A tyrosine, one helical turn from a second tyrosine, stands out on this face of the target, a group I intron-associated PD-(D/E)XK endonuclease from Bacillaceae. An 81-residue minibinder lays two helices against it. Every structure and outcome here is computed rather than measured, with each edit judged by how convincing the modelled interface looks.

Target sequence: MYERHQSGKESEYFAAYQLTKLGFDVVIPTGNPRYDLIVEKEDKRYFIQVKSGIMREGSLKINLRGNSDTKGYTSRDIDLFVIHERTSNDLLFLPIEEIEGQVSVCFRYEKPKKIFSHRTRLAQNYMKFPFEKDDAA

Starting binder: SEAKEIVKALRKLLKKAKKNGDDLHVAIRIVYRVLYNEAKAGPHNKSFKKRLRELLETFKDNEAFKKLRKEIKKLLDELSQ

The two are predicted to dock like this:
Amino acid sequence: MYERHQSGKESEYFAAYQLTKLGFDVVIPTGNPRYDLIVEKEDKRYFIQVKSGIMREGSLKINLRGNSDTKGYTSRDIDLFVIHERTSNDLLFLPIEEIEGQVSVCFRYEKPKKIFSHRTRLAQNYMKFPFEKDDAA
Amino acid sequence: SEAKEIVKALRKLLKKAKKNGDDLHVAIRIVYRVLYNEAKAGPHNKSFKKRLRELLETFKDNEAFKKLRKEIKKLLDELSQ
Repeated sequence: MYERHQSGKESEYFAAYQLTKLGFDVVIPTGNPRYDLIVEKEDKRYFIQVKSGIMREGSLKINLRGNSDTKGYTSRDIDLFVIHERTSNDLLFLPIEEIEGQVSVCFRYEKPKKIFSHRTRLAQNYMKFPFEKDDAA
Repeated sequence: SEAKEIVKALRKLLKKAKKNGDDLHVAIRIVYRVLYNEAKAGPHNKSFKKRLRELLETFKDNEAFKKLRKEIKKLLDELSQ
């Protein structure tokens, strides 16, 4: 398997730790499901695949496919990727519907100088859990 | 091995949480839950028991981990039957 898979447990447990601090109940499943974590809050449940990588030259590139499983993840598998940038320990939250069918994704840590491609993502826009809604108070 | 990877990852989580200082109890809860699930789901694996003993040694004199050490010792006793 890839080296990235061999470090996957570190990122999974780190994500569980951080999500618990954000107020989620976190379930770490046994066996080999196509998700790494289930998180629950306010009667909502989300299925998560954890990915990790290292930012290089202001850019974080993430392979969205499993190693020994060449099929991509779909909305039937998970609700979002949680991406652990291992240098900063930032977590990025990427909904599956934004990238279903894609092999990889790239996040930029620097603000754009010009209009980016519609597929280019600023990391700062993905640092909050995306499915929570606050009451308009 | 699987056990080695799991325990190594848990050790790293504990070290990161200890450096943060104020959320260590969250990390300890996750570590215990993972270790408990592995102890119940996995076979009687000598590598897993070895890794649990190494984890005890890593934190043997740290008062913040006293409860975790107690639970790990309990798991080791159950696995040694």

Each design edits the incumbent, the best binder so far, beginning with this one. Residues belong to the binder unless marked as the target's.

## Design 1: positions 9 and 10

Q: What is p.Ala9Tyr/p.Leu10Phe predicted to do to the interaction?

A: It loosens it greatly, leaving no reliable pose. In the incumbent's first helix, Ala9 nestles against target Lys9, Glu10 and Tyr13, and Leu10 also meets that tyrosine. An aromatic ring may not fit where a methyl group sat, but either edit could be responsible. Both are dropped.

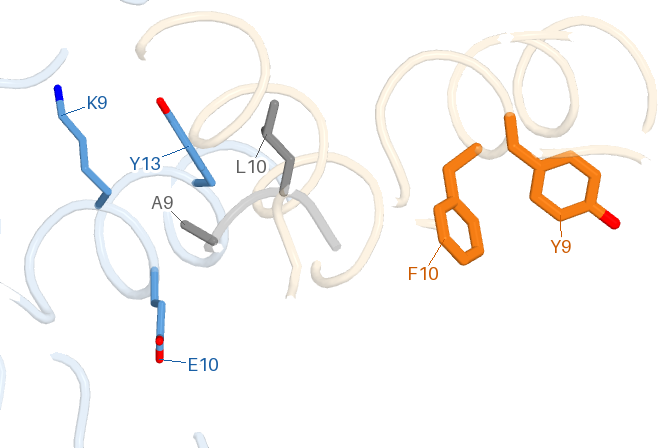
The p.Ala9Tyr/p.Leu10Phe variant is overlaid on the earlier pose by target Lys9, Glu10 and Tyr13, with old side chains gray, new ones orange and target residues blue. Dashes in these pictures mark polar contacts in a single prediction; the text goes by what most predictions agree on, which may be fewer bonds.

## Design 2: positions 5 and 37

Q: Is p.Glu5Asp/p.Asn37Ile harmful or helpful to the modelled complex?

A: Very harmful, and the pair is discarded. Glu5 only grazes target Ser7, Gly8 and Lys9, while Asn37, in the second helix, rests on target Thr30. The variant cannot be placed reliably, and these modest contacts do not explain why.

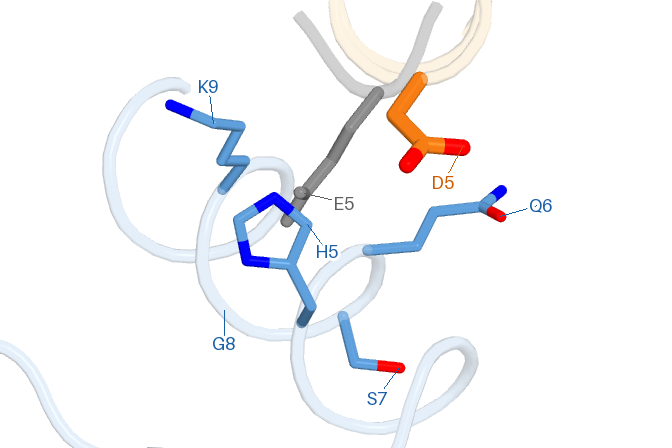
The p.Glu5Asp edit is shown beside target His5 through Lys9.

## Design 3: positions 30 and 43

Q: Does p.Ile30Val/p.Pro43Ala improve predicted binding?

A: No, it is a regression, so the incumbent stays. In the second helix, Val30 touches target Ala16 as isoleucine does, and loop position 43 has no lasting target contact with either residue. Asn37 even gains a hydrogen bond to the backbone of target Ile28. The contacts leave the decline unexplained.

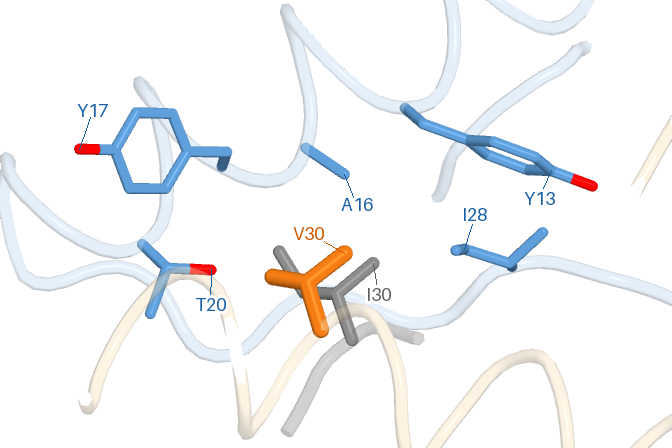
The p.Ile30Val edit is shown with target Tyr13, Ala16, Tyr17, Thr20 and Ile28.

## Design 4: positions 6 and 27

Q: With p.Ile6Val/p.Ala27Val, is predicted binding tightened or loosened?

A: Much loosened, by the look of it, with no dependable pose. Ile6 lies against target Lys9 and Tyr13, and Ala27, on the second helix, against target Tyr17. Valine could leave a gap at the first site, crowd the second, or both. Neither edit is kept.

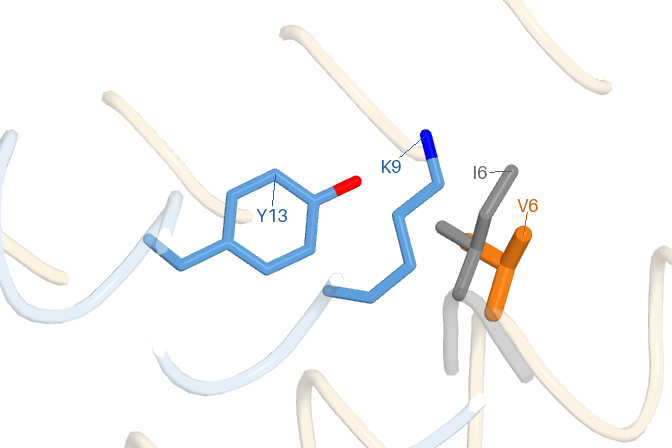
The p.Ile6Val edit is shown with target Lys9 and Tyr13.

## Design 5: position 20

Q: What does p.Asn20Ala do to the modelled interaction?

A: It loosens it sharply and is dropped. Asn20, near the end of the first helix, hydrogen-bonds to target Tyr17. Alanine has no side-chain group to make that bond, and no convincing pose emerges. The amide seems to matter, whether for that contact or for shaping the helix end.

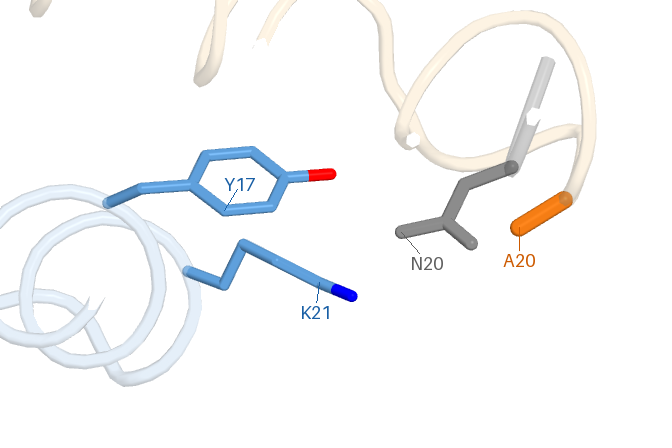
The p.Asn20Ala edit is shown with target Tyr17 and Lys21.

## Design 6: positions 5 and 9

Q: Is p.Glu5Tyr/p.Ala9Glu predicted to be harmful or helpful?

A: Severely harmful, with no trustworthy pose, so the incumbent stands. Glu5 is peripheral, but Ala9 is closely surrounded, and glutamate there would bring bulk and a like charge toward target Glu10. That is a plausible cause, though the new tyrosine may contribute.

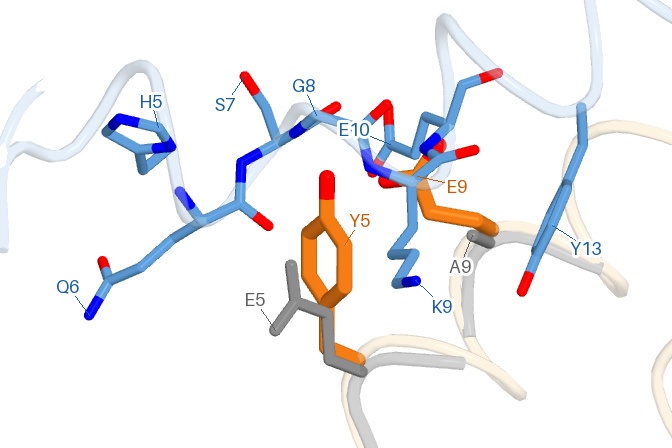
The p.Glu5Tyr/p.Ala9Glu variant is overlaid on the earlier pose by target His5 through Glu10 and Tyr13.

## Design 7: positions 12 and 30

Q: Does p.Lys12Val/p.Ile30Val represent an improvement in predicted binding?

A: Yes, and it becomes the incumbent. Lys12, in the first helix, forms a salt bridge with target Glu10; valine gives that up but still touches the glutamate. Val30 keeps target Ala16 and now also meets target Tyr17. Closer nonpolar packing may outweigh the lost salt bridge, but Val30 also appears in the poorer design 3, so neither edit earns sole credit.

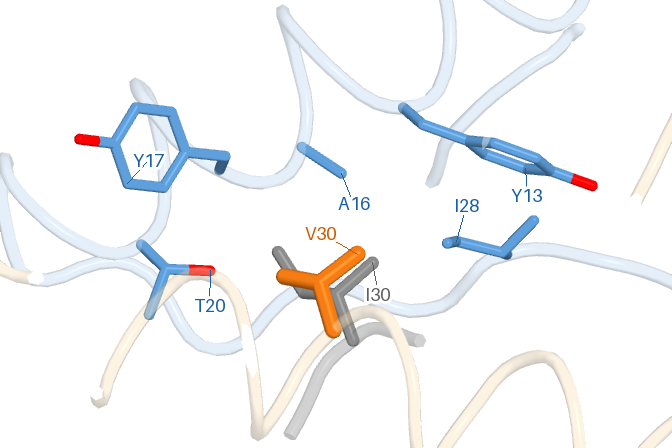
The p.Ile30Val edit is shown among target Tyr13, Ala16, Tyr17, Thr20 and Ile28.

## Design 8: position 13

Q: Does p.Leu13Phe tighten or loosen modelled binding?

A: It appears to loosen it drastically and is set aside. Leu13 reaches from the first helix into an aromatic cluster of target Tyr13, Phe14 and Tyr17. Phenylalanine might seem a natural partner, yet the variant finds no reliable pose. Its larger, rigid ring probably cannot fit where branched leucine does.

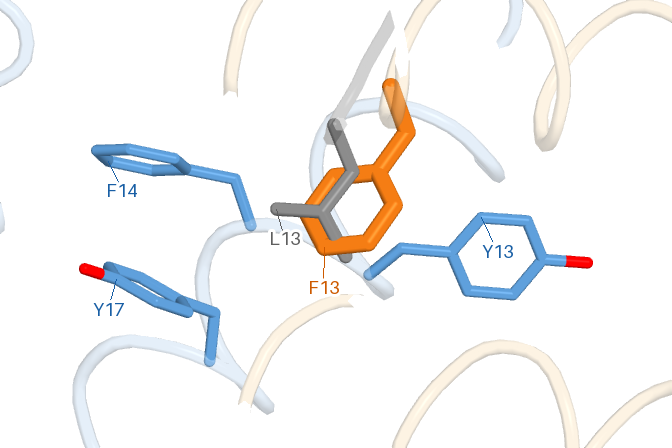
The p.Leu13Phe edit is shown with target Tyr13, Phe14 and Tyr17.

## Design 9: position 26

Q: What is the predicted effect of p.Val26Gly on the interaction?

A: A far looser interaction, with no settled pose, so valine stays. Val26, early in the second helix, fits against target Tyr17, Thr20 and Lys21. Glycine removes that nonpolar surface and tends to destabilize helices, and both effects may count.

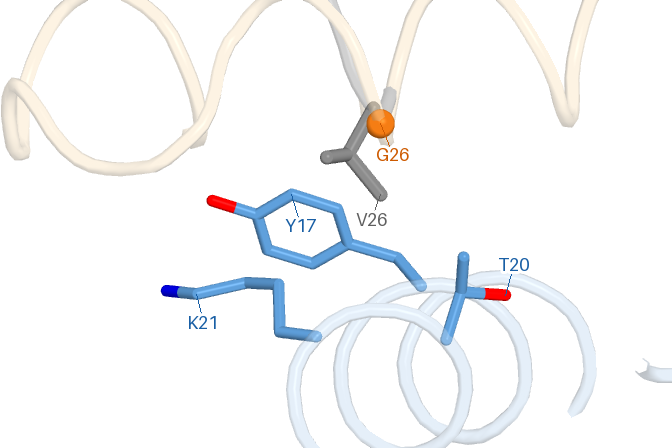
The p.Val26Gly variant is overlaid on the earlier pose by target Tyr17, Thr20 and Lys21.

## Design 10: positions 16 and 29

Q: Does p.Lys16Thr/p.Arg29Ala harm or help the computed complex?

A: It harms it badly and is not kept. Lys16, in the first helix, leans on target Phe14 and hydrogen-bonds to target Asn89, whereas Arg29, in the second, merely brushes target Thr20. The variant has no credible pose. Threonine's short reach is the likelier cause, though it is not tested alone.

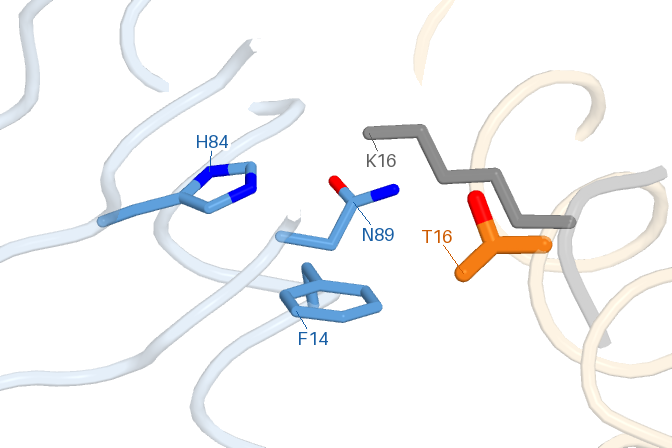
The p.Lys16Thr edit is overlaid on the earlier pose by target Phe14, His84 and Asn89.

## Design 11: positions 9 and 23

Q: Is p.Ala9Gln/p.Asp23Trp an improvement in modelled binding?

A: No, a large regression, and the incumbent remains. No reliable pose emerges. Asp23, in the loop between the two helices, lightly touches target Tyr17 and Lys21, and tryptophan replaces its charge with bulk. Glutamine is neutral yet again enlarges position 9, hinting at a size limit there, although the tryptophan clouds that inference.

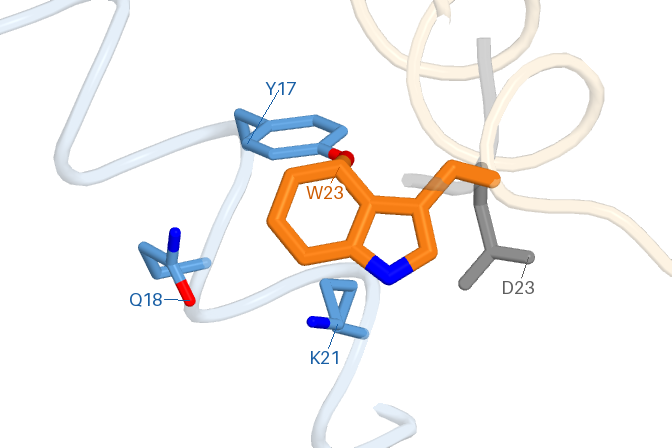
The p.Asp23Trp edit is shown with target Tyr17, Gln18 and Lys21.

## Design 12: position 17

Q: With p.Ala17Val, is computed binding tightened or loosened?

A: Tightened, by the look of it, and this becomes the incumbent. Both alanine and valine touch target Tyr17 from the first helix, but valine offers the ring more nonpolar surface. The backbone of Asp23 also gains a hydrogen bond to that tyrosine. A little added bulk seems to fill spare room.

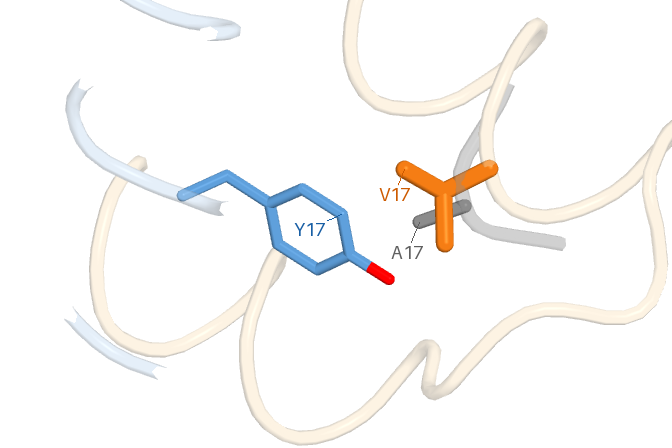
The p.Ala17Val edit is shown with target Tyr17.

## Design 13: positions 19 and 32

Q: What does p.Lys19Glu/p.Tyr32Leu do to the predicted interaction?

A: It tightens it, and both edits carry forward. Neither position 19, in the first helix, nor 32, in the second, holds a persistent target contact before or after. The contacts cannot explain the gain, which may come indirectly from the binder's charge or fold.

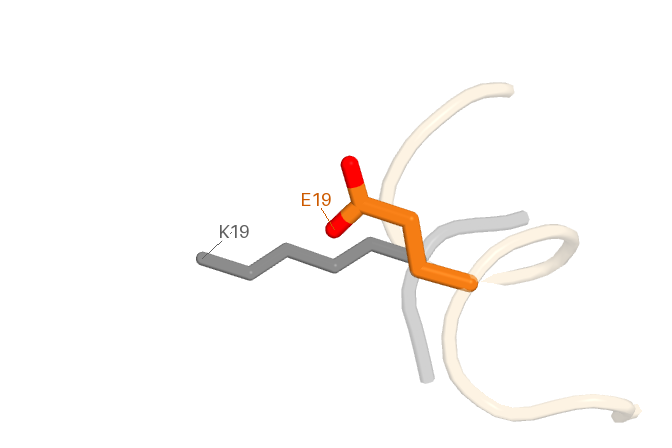
The p.Lys19Glu edit is shown, with no target residue near enough to draw.

## Design 14: positions 16 and 29

Q: Is p.Lys16Gly/p.Arg29Lys harmful or helpful in the prediction?

A: Very harmful, and the incumbent stays. The binder shifts: Gly16 loses lysine's contacts with target Phe14 and Asn89 and only skims target Ile28, while position 29 drifts from target Thr20 to graze target Gln6 and Glu10. Asp23 loses its hold on target Tyr17 and Lys21. Lys16 may anchor the pose, but both designs that replace it also change Arg29.

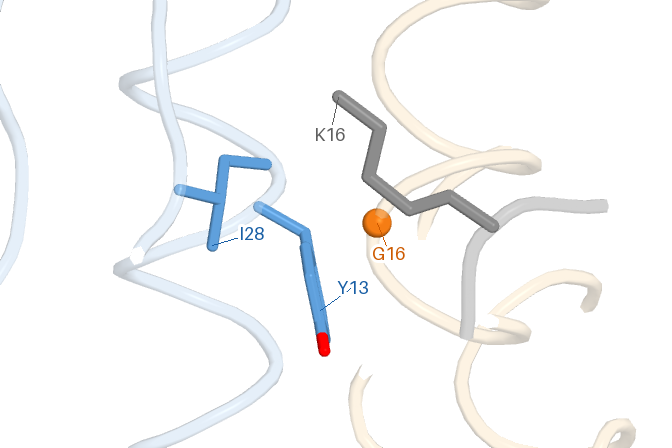
The p.Lys16Gly edit is shown near target Tyr13 and Ile28, with the old binder overlaid on the new pose.

## Design 15: position 33

Q: Does p.Arg33Leu improve modelled binding?

A: No, it is about the same, so arginine stays. Arg33, in the second helix, hydrogen-bonds to the backbone of target Val26. Leucine instead rests against target Ile28, whose backbone gains a hydrogen bond from Asn37. The new contacts apparently offset the lost one.

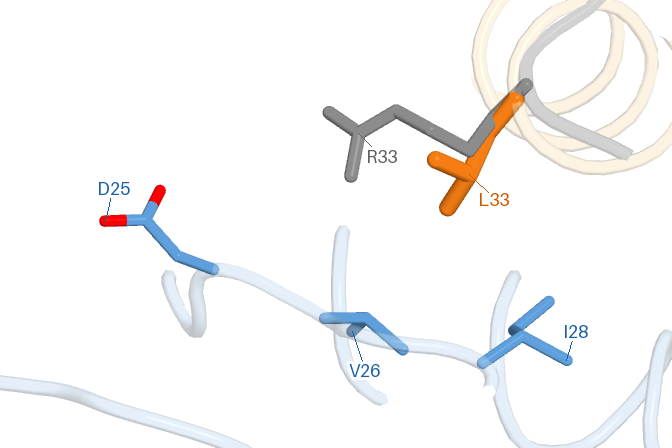
The p.Arg33Leu edit is shown with target Asp25, Val26 and Ile28.

## Design 16: positions 10 and 22

Q: With p.Leu10Phe/p.Asp22Glu, is predicted binding tightened or loosened?

A: Loosened, it seems, and neither edit is kept. Phe10 meets target Tyr13 as leucine does. In the loop, Asp22 scarcely reaches target Tyr17 and Lys21, while the longer glutamate hydrogen-bonds to the former and forms a salt bridge with the latter. Glu2 gains a salt bridge to target Lys9, and Glu5 touches target Gln6. These additions do not explain the decline; Phe10, shared with design 1, is a suspect but is never isolated.

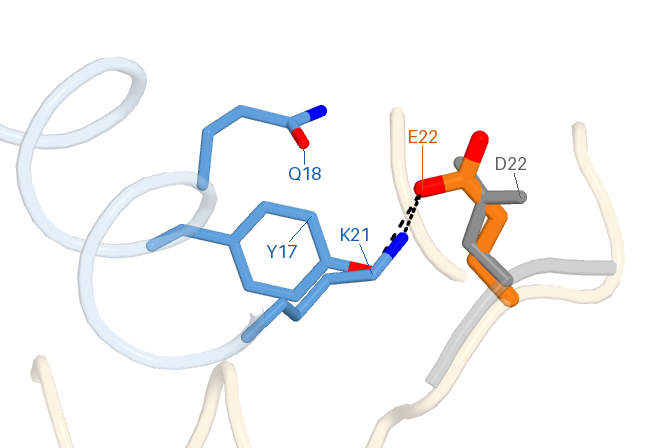
The p.Asp22Glu edit is shown with target Tyr17, Gln18 and Lys21.

## What this target wants

The best is design 13, which carries p.Lys12Val/p.Ala17Val/p.Lys19Glu/p.Ile30Val/p.Tyr32Leu. Its interface is modelled with confidence, and it is predicted to bind far better than the start.

Final binder: SEAKEIVKALRVLLKKVKENGDDLHVAIRVVLRVLYNEAKAGPHNKSFKKRLRELLETFKDNEAFKKLRKEIKKLLDELSQ

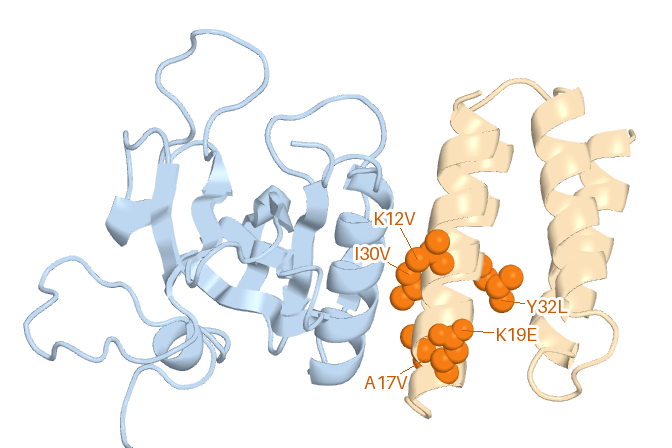
The whole final complex is shown with the target pale blue, the binder pale orange and side chains that differ from the start as orange spheres.

The predictions favor closely fitted aliphatic side chains around the target's paired tyrosines. Ile6, Ala9, Leu10 and Val34 cover target Tyr13, while Val17, Val26, Ala27 and Val30 surround target Tyr17, and Leu13 bridges the two. Single edits give the clearest guidance: leucine over phenylalanine at 13, valine over alanine at 17, and valine over glycine at 26.

At the rim, they favor keeping asparagine at 20, although it is not among the final design's contacts. Paired edits more tentatively support a long lysine at 16 reaching target Asn89, and aspartate at 23, whose backbone bonds to target Tyr17. Position 33 accepts arginine or leucine, and position 12 can do without its salt bridge.

The predictions argue against crowding the aromatic cluster, probably against enlarging Ala9, and against putting glycine at helical contact positions. Added salt bridges and hydrogen bonds are no guarantee of a gain, and a snug fit appears to matter more.